Our target is a leucine-rich repeat domain-containing protein from Ruminococcus, possibly just one domain of it. The site we're looking at spans a series of loops and a helix, and is rich in acidic residues and tyrosines.

Here is the target: GIASGAFDGCTSLNSINIPDNIRIIEDYTFCDCTSLKQLFLSRNISHIYSRALENCTLLEKITIYDKIEYIADNAFEGCDKLTIYGIKGSYAEQYANEHNIPFEELDTIY

And here is our starting antibody Fv: VH: QVQLQQSGAELMNPGASVKISCKSTGYTFKHSILEWVKQRPGHGLEWMGEIEVVIGRTNHNEKFKGKAIFTADASSNTAYMELSSLTSEDSAVYYCARYIGGPKTLKAYWGQGTLVTVSA VL: DVLMTQTPLSLPVSLGDQASISCRSSQTLLRSSGVNYLEWYLQKPGQSPKLLIYKASNRASGVPDRVSGSGSGTDFTLKISRVEAEDLGVYYCFQDLHYPYTFGGGTKLEIK

Computed backbone of the complex, before any changes:
């Protein structure tokens, strides 16, 4: 797994792919990654902890799949440009609506 | 919207324990991080700690570790703070609070406060 | 613990005055990202605190534009350009960068 705060304060990080074996985005992992524009989560992500992506002010898109079980209230605080892509009716859509984050339905191949 | 309803005022004897509740309605409870704040007359506001309710993770102001225990019950959408070994210094109003953040916005929701009075 | 020092402790005003409240922290609240972890709250008598400003300068929902925050690092200021009756009460600054999180001691804004 990726350690708590692994990229905390990494103001030069632009993009990163999360490996398929990672299920948890730990607290503070990408906190204040103010240049991060692209973050690609695998389908296996189930938990996104406290302040995990706080102040990723340039992050435009995150796709959250059906294994998601938990996203902390402050996980995307300060993600001013973010749209959450996910499955209609899912926890991700409920979370997006409650936090006033734009939501787009993920158009699957099926 | 979130509403936080706290349990009513408590009059307690020294040495007793009290459990204060904070019932959340509105938005989904399981992603809540609840903050607990103490306010004694003449001492202002003092952060006691927080609980990430569904995973049970807590962070305490060290001053209150051993004094305050934070718990939550997902089936009732309620967070709790238990204060032990009460003294007159525990006489205060206690608040719970929850924050909901989004793009360029932050909303703070506070309970109405619970007065605890510990007799001399 | 980070000490949060507010001045003045009491600020008597007339309605329509400008008001300015200072908050100093014993440690920097600024991260290399440019984010300052400083909030301002107003508490009216008998009420819970209400969030006014977050991240030093962003107004919370419903806060009028006559209320503003500024500052960085260790020095922060809350200003009210034209004081109205609903602005009266006790103002607290609060830092949420360093555990334990800490409040300032408060500034009472009251009518002369």
């Amino acid at each position: 797994g990726i350690a708590s705060g692994a990229f905390d304060g990494c103001t030069s990080l632009n993009s990163i792919n999360i490996p398929d074996n990672i299920r948890i985005i730990e607290d503070y992992t990408f906190c204040d990654c103010t240049s991060l524009k692209q973050l690609f989560l695998s389908r296996n992500i189930s938990h996104i902890y406290s302040r995990a992506l706080e102040n990723c002010t340039l992050l435009e898109k995150i796709t959250i799949y059906d294994k998601i079980e938990y996203i902390a209230d402050n996980a995307f605080e300060g993600c001013d440009k973010l749209t959450i892509y996910g499955i209609k009716g899912s926890y991700a859509e409920q979370y997006a609506n409650e936090h006033n984050i734009p939501f787009e339905e993920l158009d699957t191949i099926y | 919207q979130v509403q936080l309803q706290q349990s009513g005022a408590e009059l307690m004897n020294p040495g007793a324990s009290v459990k204060i509740s904070c019932k959340s309605t509105g938005y989904t409870f399981k992603h809540s991080i609840l903050e607990w704040v103490k306010q004694r007359p003449g001492h202002g506001l003092e952060w006691m700690g927080e609980i990430e309710v569904v995973i049970g993770r807590t962070n305490h102001n060290e001053k209150f570790k051993g004094k305050a225990i934070f718990t939550a019950d997902a089936s009732s959408n309620t967070a709790y703070m238990e204060l032990s070994s009460l003294t007159s210094e525990d006489s205060a109003v206690y608040y719970c609070a929850r924050y909901i953040g989004g793009p360029k916005t932050l909303k703070a929701y506070w309970g109405q406060g619970t007065l605890v009075t510990v007799s001399a | 613990d980070v000490l949060m020092t507010q001045t003045p402790l009491s600020l008597p005003v007339s309605l329509g005055d400008q008001a300015s409240i200072s908050c100093r922290s014993s440690q920097t609240l600024l991260r290399s990202s440019g984010v300052n972890y400083l909030e301002w709250y107003l508490q009216k008598p008998g009420q819970s605190p209400k969030l006014l400003i977050y991240k030093a300068s962003n107004r919370a929902s419903g806060v009028p534009d006559r209320v503003s925050g500024s500052g960085s690092g260790t020095d922060f200021t809350l200003k009210i350009s034209r004081v109205e009756a609903e602005d009266l009460g006790v103002y607290y600054c609060f830092q949420d960068l360093h555990y334990p999180y800490t409040f300032g001691g408060g500034t009472k804004l009251e009518i002369k």

Numbering runs sequentially along each chain, rather than by an antibody scheme. Each round mutates the working design, meaning the best so far, and is compared with it. Every structure and verdict you'll hear comes from computer prediction, not from an assay.

We begin with heavy-chain p.Arg98Tyr and p.Gly101Lys, plus light-chain p.Asp96Pro. Arg98 forms a salt bridge with target Asp73, Gly101 grazes target Asp73 and His99, and Asp96 pairs with target Arg51. Relative to the working design, predicted affinity is sharply lowered. No reliable pose emerges, so lost charge pairing is only a suspect.

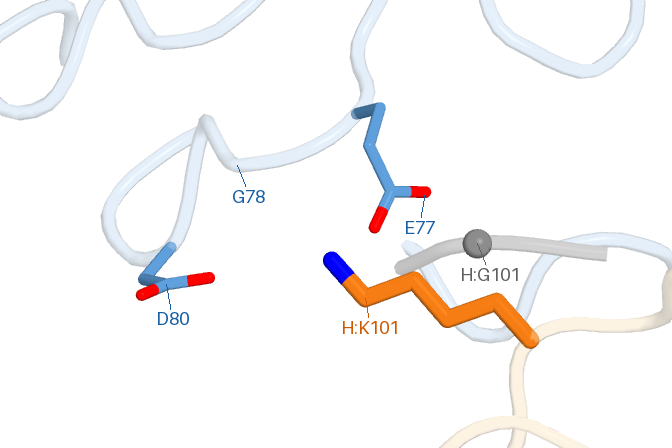
Heavy-chain p.Gly101Lys near target Glu77, Gly78 and Asp80, with the old side chain gray, the new one orange and target residues blue. Each close-up shows one of several predicted models, with close polar atoms joined by dashes; the text goes by what most predictions agree on, which may be fewer bonds.

Round two brings heavy-chain p.His31Gln, p.Glu52Phe and p.Gly101Ala. His31, in CDR-H1, packs against target Tyr70, Ala72, Tyr95 and His99 and hydrogen-bonds to Asp73, Tyr91 and Glu98. Glu52 bonds to target Tyr70, and Gly101 makes only glancing contact. Predicted binding after these mutations is stronger, and we keep them all. Gln31 preserves the hydrogen bonds, Phe52 rests on target Ser50, and Ala101 meets target Glu77 while its backbone bonds to His99. Removing a negative charge near an acidic surface may help, though we can't divide the credit.

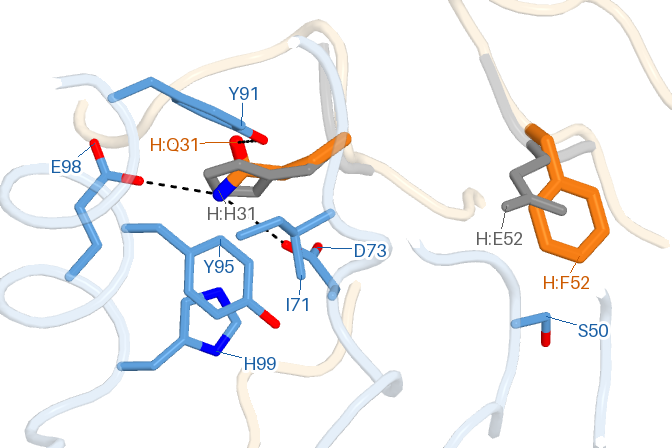
Heavy-chain p.His31Gln and p.Glu52Phe with target Ser50, Asp73, Tyr91, Tyr95 and Glu98.

Next come heavy-chain p.Thr28Ser and p.Lys30Thr. Thr28 hydrogen-bonds to Gln94 and Glu98 on the target's helix, while Lys30 reaches the backbone of target Glu69 and lies against Tyr91. Judged against the working design, the modelled hold is far looser. Ser28 keeps its bonds, but Thr30 merely brushes target Tyr70, which points to the loss of lysine's reach and charge.

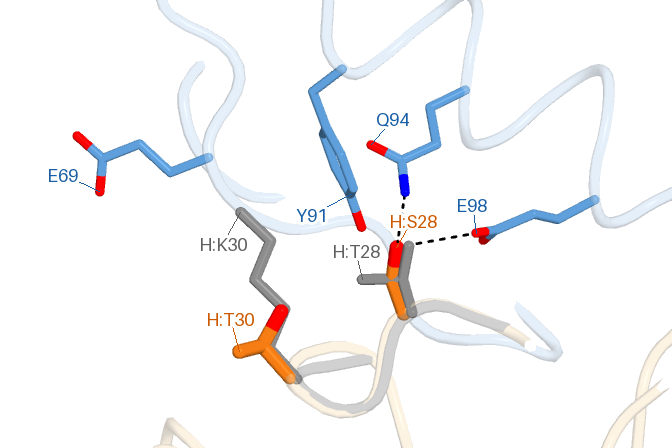
Heavy-chain p.Thr28Ser and p.Lys30Thr with target Glu69, Tyr91, Gln94 and Glu98.

Round four pairs heavy-chain p.Val54Gly with light-chain p.His98Lys. Neither old residue has a steady target contact. With these mutations, the computed interaction is reinforced, and both carry forward. Gly54 just grazes target Tyr70, Lys98 finds no lasting partner, and heavy-chain Arg57 and Ala101 actually lose contacts. The contacts don't explain this gain.

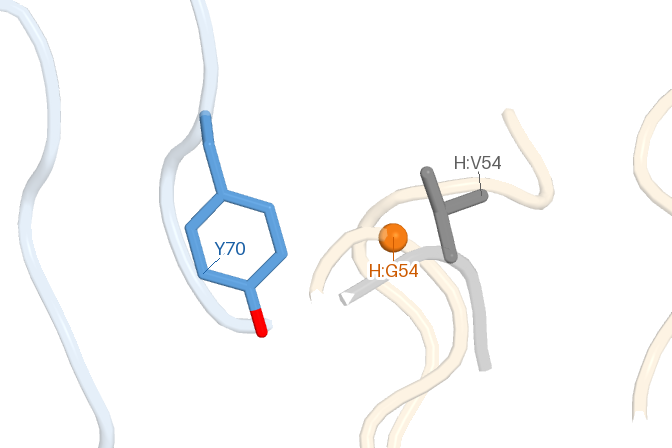
Heavy-chain p.Val54Gly beside target Tyr70.

Now take heavy-chain p.Tyr27Asn and p.Gly54Met, with light-chain p.Asp96Leu. Tyr27 leans on target Glu98, Gly54 skims target Tyr70, and Asp96 bridges to target Arg51. Binding is expected to decrease. Asn27 still meets Glu98, and Met54 packs against Tyr70 as heavy-chain Ile55 loses that contact. Leu96 hardly reaches Arg51. Some hydrogen bonds appear elsewhere, and no single cause stands out.

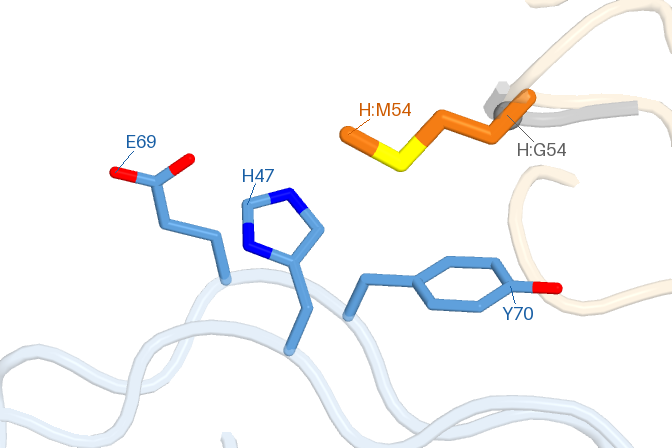
Heavy-chain p.Gly54Met near target His47, Glu69 and Tyr70.

Round six tries heavy-chain p.Gln31His and p.Pro103Val. Gln31 hydrogen-bonds to target Asp73, Tyr91 and Glu98, and Pro103, in CDR-H3, sits against target Asp80, Asn100 and Ile101. So here's the deal: this variant is predicted to bind worse. His31 gains aromatic packing but loses the side-chain bonds to Asp73 and Glu98, while Val103 trades Asn100 for target Pro102. Those lost bonds, or a floppier loop without proline, could account for it.

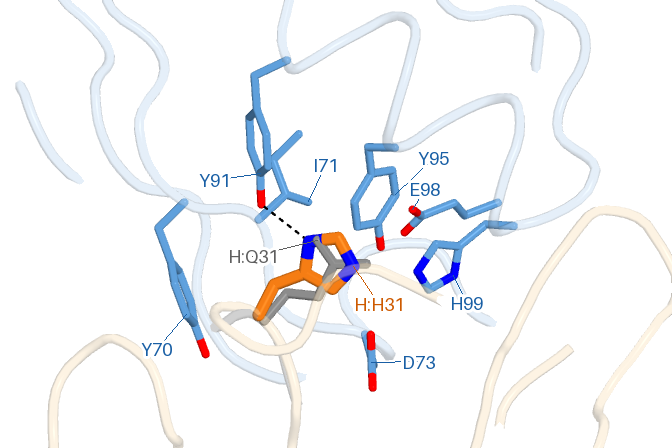
Heavy-chain p.Gln31His among target Tyr70, Asp73, Tyr91, Tyr95 and Glu98.

Consider heavy-chain p.Tyr99Leu with light-chain p.Tyr37Asp. Tyr99 only brushes target Asp73, whereas Tyr37 hydrogen-bonds to target Asp32 and packs against Arg51. Predicted affinity drops steeply, and the model can't settle on a pose. An aspartate near target Asp32 and Glu54 might be repelled, though Tyr99 could also be supporting its own loop.

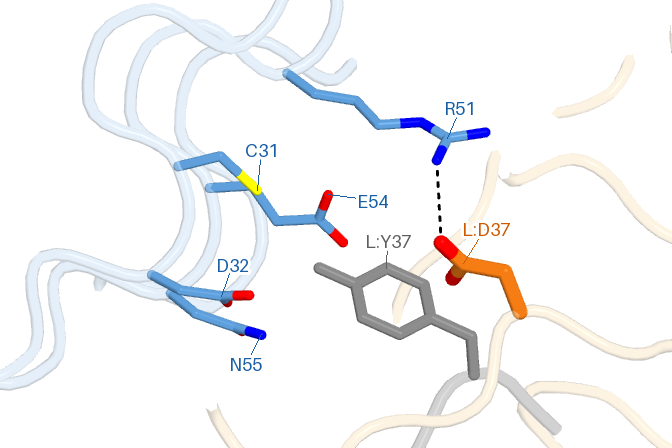
Light-chain p.Tyr37Asp near target Asp32, Arg51, Glu54 and Asn55.

Round eight combines heavy-chain p.Gln31Arg and p.Ala101His with light-chain p.Arg31Tyr. Gln31 holds its hydrogen-bond network, Ala101 touches target Glu77, and light-chain Arg31 bridges to target Asp8 and Asp32. Modelled binding afterward is much weaker, and the antibody docks differently. The new heavy-chain Arg31 lands near the like charge of target Lys61, His101 against target Asp66 and Ile87, and light-chain Tyr31 by target Ser46. Disturbing anchors on both chains plausibly dislodges the original pose.

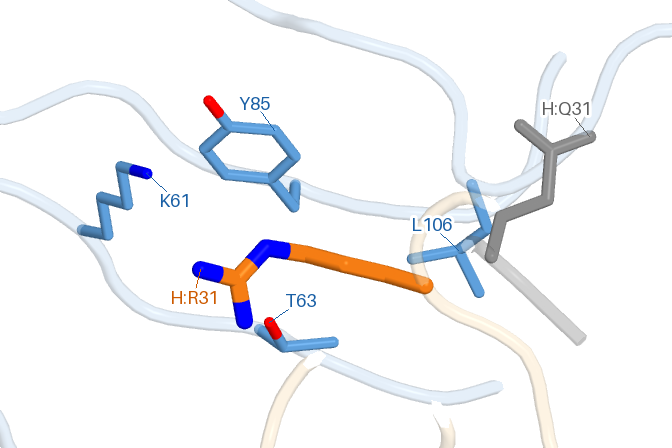
Heavy-chain p.Gln31Arg near target Lys61, Tyr85 and Leu106, with the old binder laid onto the new pose.

Then we have heavy-chain p.Arg98Gln and light-chain p.Arg31Lys. Arg98 pairs with target Asp73, and Arg31 with target Asp8 and Asp32. Against the working design, the predicted hold is looser. Lys31 retains its salt bridges, but neutral Gln98 scarcely contacts Asp73. Heavy-chain Tyr27 picks up a hydrogen bond there, which apparently can't replace the charge pair.

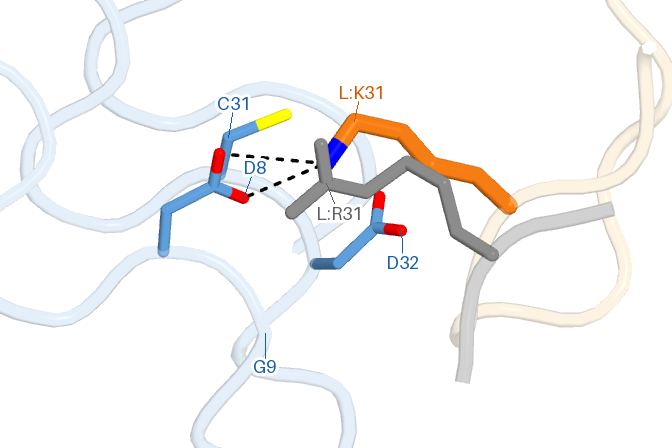
Light-chain p.Arg31Lys with target Asp8, Gly9 and Asp32.

Round ten makes light-chain p.Ser33Ala and p.Tyr101Arg. Ser33 hydrogen-bonds to target Asp32, and Tyr101 skims target Tyr28 and Arg51. The interaction is predicted to be reinforced, so both join the working design. Ala33 packs against target Asp32 and Asn55 and bonds to Asp32 through its backbone. Light-chain Ser32 now bonds there too, while light-chain Tyr37 shifts from Asp32 toward target Glu54. Arg101 sits near the like charge of target Arg51, so the rearranged CDR-L1 seems the likelier benefit, though neither mutation is tested alone.

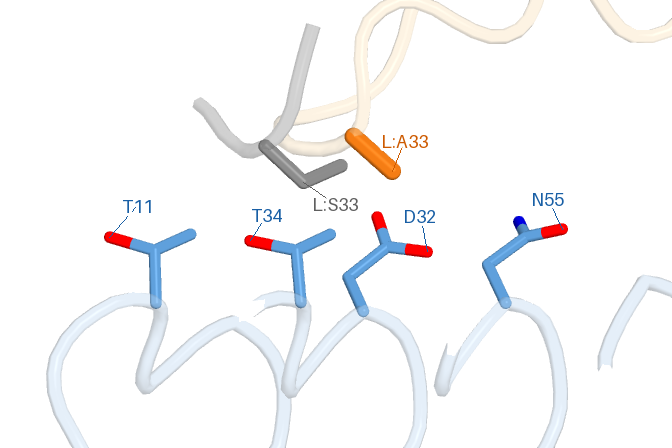
Light-chain p.Ser33Ala with target Thr11, Asp32, Thr34 and Asn55.

Back in CDR-H3, we try heavy-chain p.Ala101Met and p.Pro103Arg. Ala101 rests on target Glu77, and Pro103 on target Asn100 and Ile101. Binding is expected to fall. Met101 adds contact with target Asn74, and Arg103 moves over to target Asp80, Lys81 and Pro102, bonding to the Lys81 backbone. Despite the new contacts, this loop may fit better with compact residues.

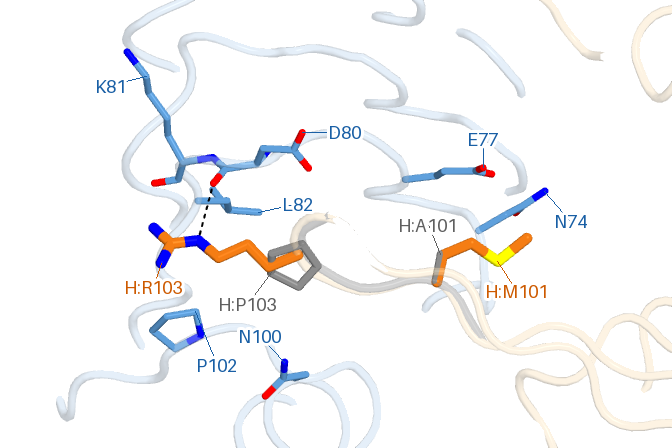
Heavy-chain p.Ala101Met and p.Pro103Arg with target Asn74, Glu77, Asp80, Lys81 and Pro102.

Round twelve is light-chain p.Tyr37Arg with p.Arg101Asp. Tyr37 lies against target Arg51 and hydrogen-bonds to Glu54 and Asn55, while Arg101 is close to that same Arg51. The upshot is a variant predicted to bind worse. Arg37 gains salt bridges to target Glu54 and Glu77 but also faces Arg51, and Asp101 finds no steady partner. This patch of mixed charge may suit a neutral, polar ring better than either charge.

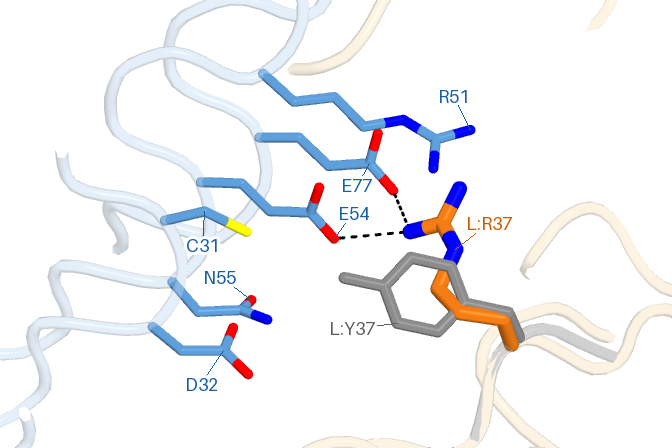
Light-chain p.Tyr37Arg among target Arg51, Glu54, Asn55 and Glu77.

Now consider heavy-chain p.Lys107Ser and light-chain p.Arg31Ser. Lys107 has no steady contact, and Arg31 bridges to target Asp8 and Asp32. Computed affinity is greatly lowered. Ser107 stays clear of the target, and Ser31 manages only a hydrogen bond to Asp32. Backbone bonds from light-chain Ser32 and Ala33 to Asp32 vanish, as does that from heavy-chain Lys104 to target Asp80. The arginine probably secures its whole loop.

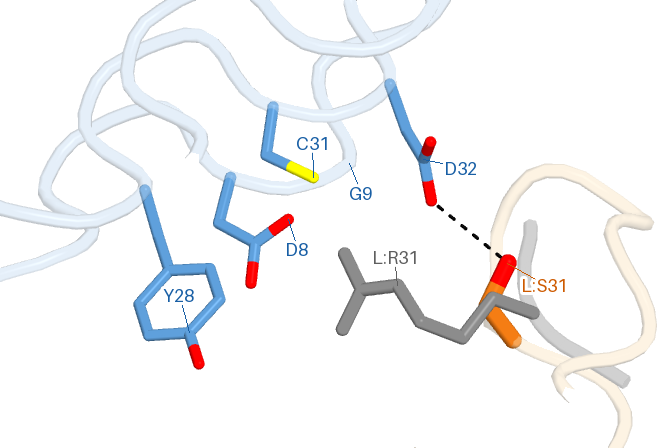
Light-chain p.Arg31Ser with target Asp8, Tyr28 and Asp32.

Round fourteen brings heavy-chain p.Tyr27Asn and p.Thr28Asp. Tyr27 packs against target Glu98, and Thr28 hydrogen-bonds to target Gln94 and Glu98. Predicted binding after this pair is far weaker. Both new residues only graze Glu98. Serine kept the bonds at position 28, so aspartate may lose them because its charge repels the glutamate.

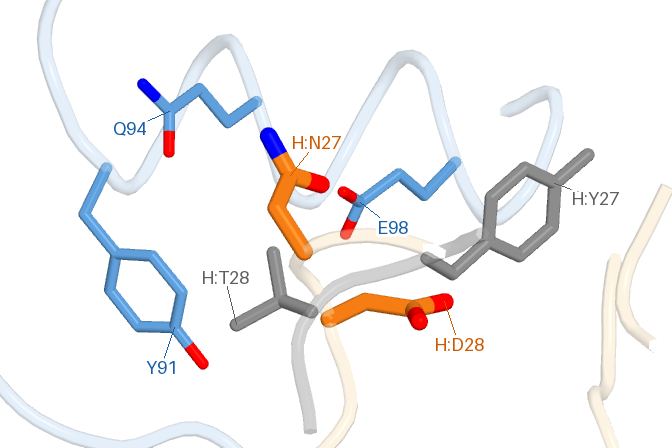
Heavy-chain p.Tyr27Asn and p.Thr28Asp with target Tyr91, Gln94 and Glu98.

Next are heavy-chain p.Arg57Asn and light-chain p.Arg31Thr. Arg57 forms a salt bridge with target Asp27, and Arg31 with target Asp8 and Asp32. The modelled hold is much looser, and the pose changes. Asn57 ends up on target Phe40, with Thr31 skimming target Arg23 and Glu69. Those arginines likely help orient the antibody.

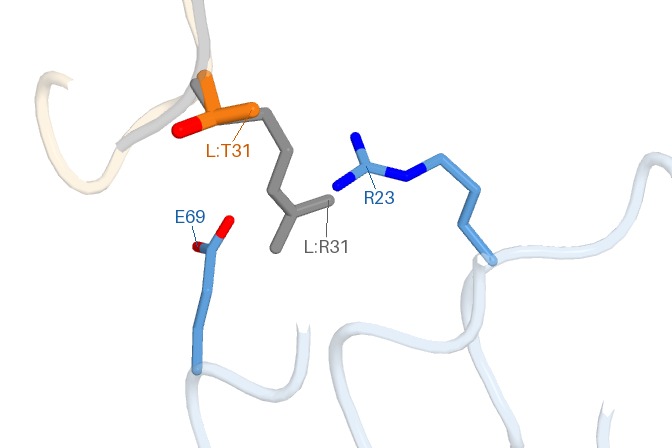
Light-chain p.Arg31Thr near target Arg23 and Glu69, with the old binder laid onto the new pose.

Round sixteen makes light-chain p.Ser32Asn, p.Ala33Val and p.Asp96Gly. Ser32 and Ala33 both hydrogen-bond to target Asp32, and Asp96 pairs with target Arg51. The predicted interaction is essentially undisturbed, so the working design stands. Asn32 bonds to target Asp8 and Asp32, Val33 packs against target Asp32 and Thr34, and Gly96 all but leaves Arg51. Either the new contacts compensate, or that salt bridge matters less than it looks.

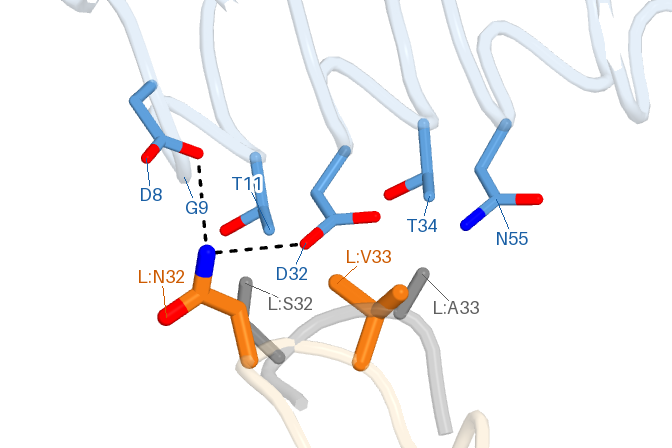
Light-chain p.Ser32Asn and p.Ala33Val with target Asp8, Gly9, Asp32 and Thr34.

So our best design is the one from round ten. It carries heavy-chain p.His31Gln, p.Glu52Phe, p.Val54Gly and p.Gly101Ala, and light-chain p.Ser33Ala, p.His98Lys and p.Tyr101Arg. Its interface is confidently modelled, and it is predicted to bind far better than the start.

Here is its sequence: VH: QVQLQQSGAELMNPGASVKISCKSTGYTFKQSILEWVKQRPGHGLEWMGEIFVGIGRTNHNEKFKGKAIFTADASSNTAYMELSSLTSEDSAVYYCARYIAGPKTLKAYWGQGTLVTVSA VL: DVLMTQTPLSLPVSLGDQASISCRSSQTLLRSAGVNYLEWYLQKPGQSPKLLIYKASNRASGVPDRVSGSGSGTDFTLKISRVEAEDLGVYYCFQDLKYPRTFGGGTKLEIK

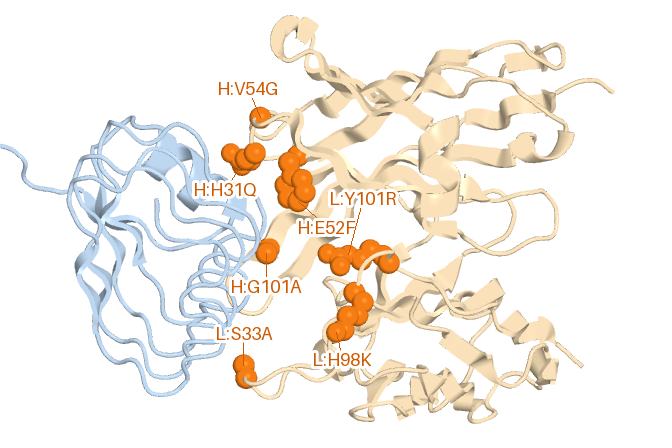
The final complex, with the target pale blue, the binder pale orange and side chains that differ from the start as orange spheres.

What does this target want? Remembering that our mutations always come in groups, the predictions favor long, positive side chains at its acidic loops: light-chain Arg31 at target Asp8 and Asp32, heavy-chain Arg98 at target Asp73, and heavy-chain Arg57 at target Asp27. Along the helix they favor heavy-chain Tyr27 and Thr28 at target Glu98, Lys30 stretching past target Tyr91, and Gln31 linking target Asp73, Tyr91 and Glu98.

They also favor heavy-chain Phe52 over target Ser50, compact heavy-chain Gly54, Ala101 and Pro103, and light-chain Tyr37 between target Arg51 and Glu54. Light-chain positions 32, 33 and 96 look more forgiving. What they disfavor is shortening or neutralizing the positive anchors, placing aspartate beside the target's acids, and adding bulk to CDR-H3 just to make more contact.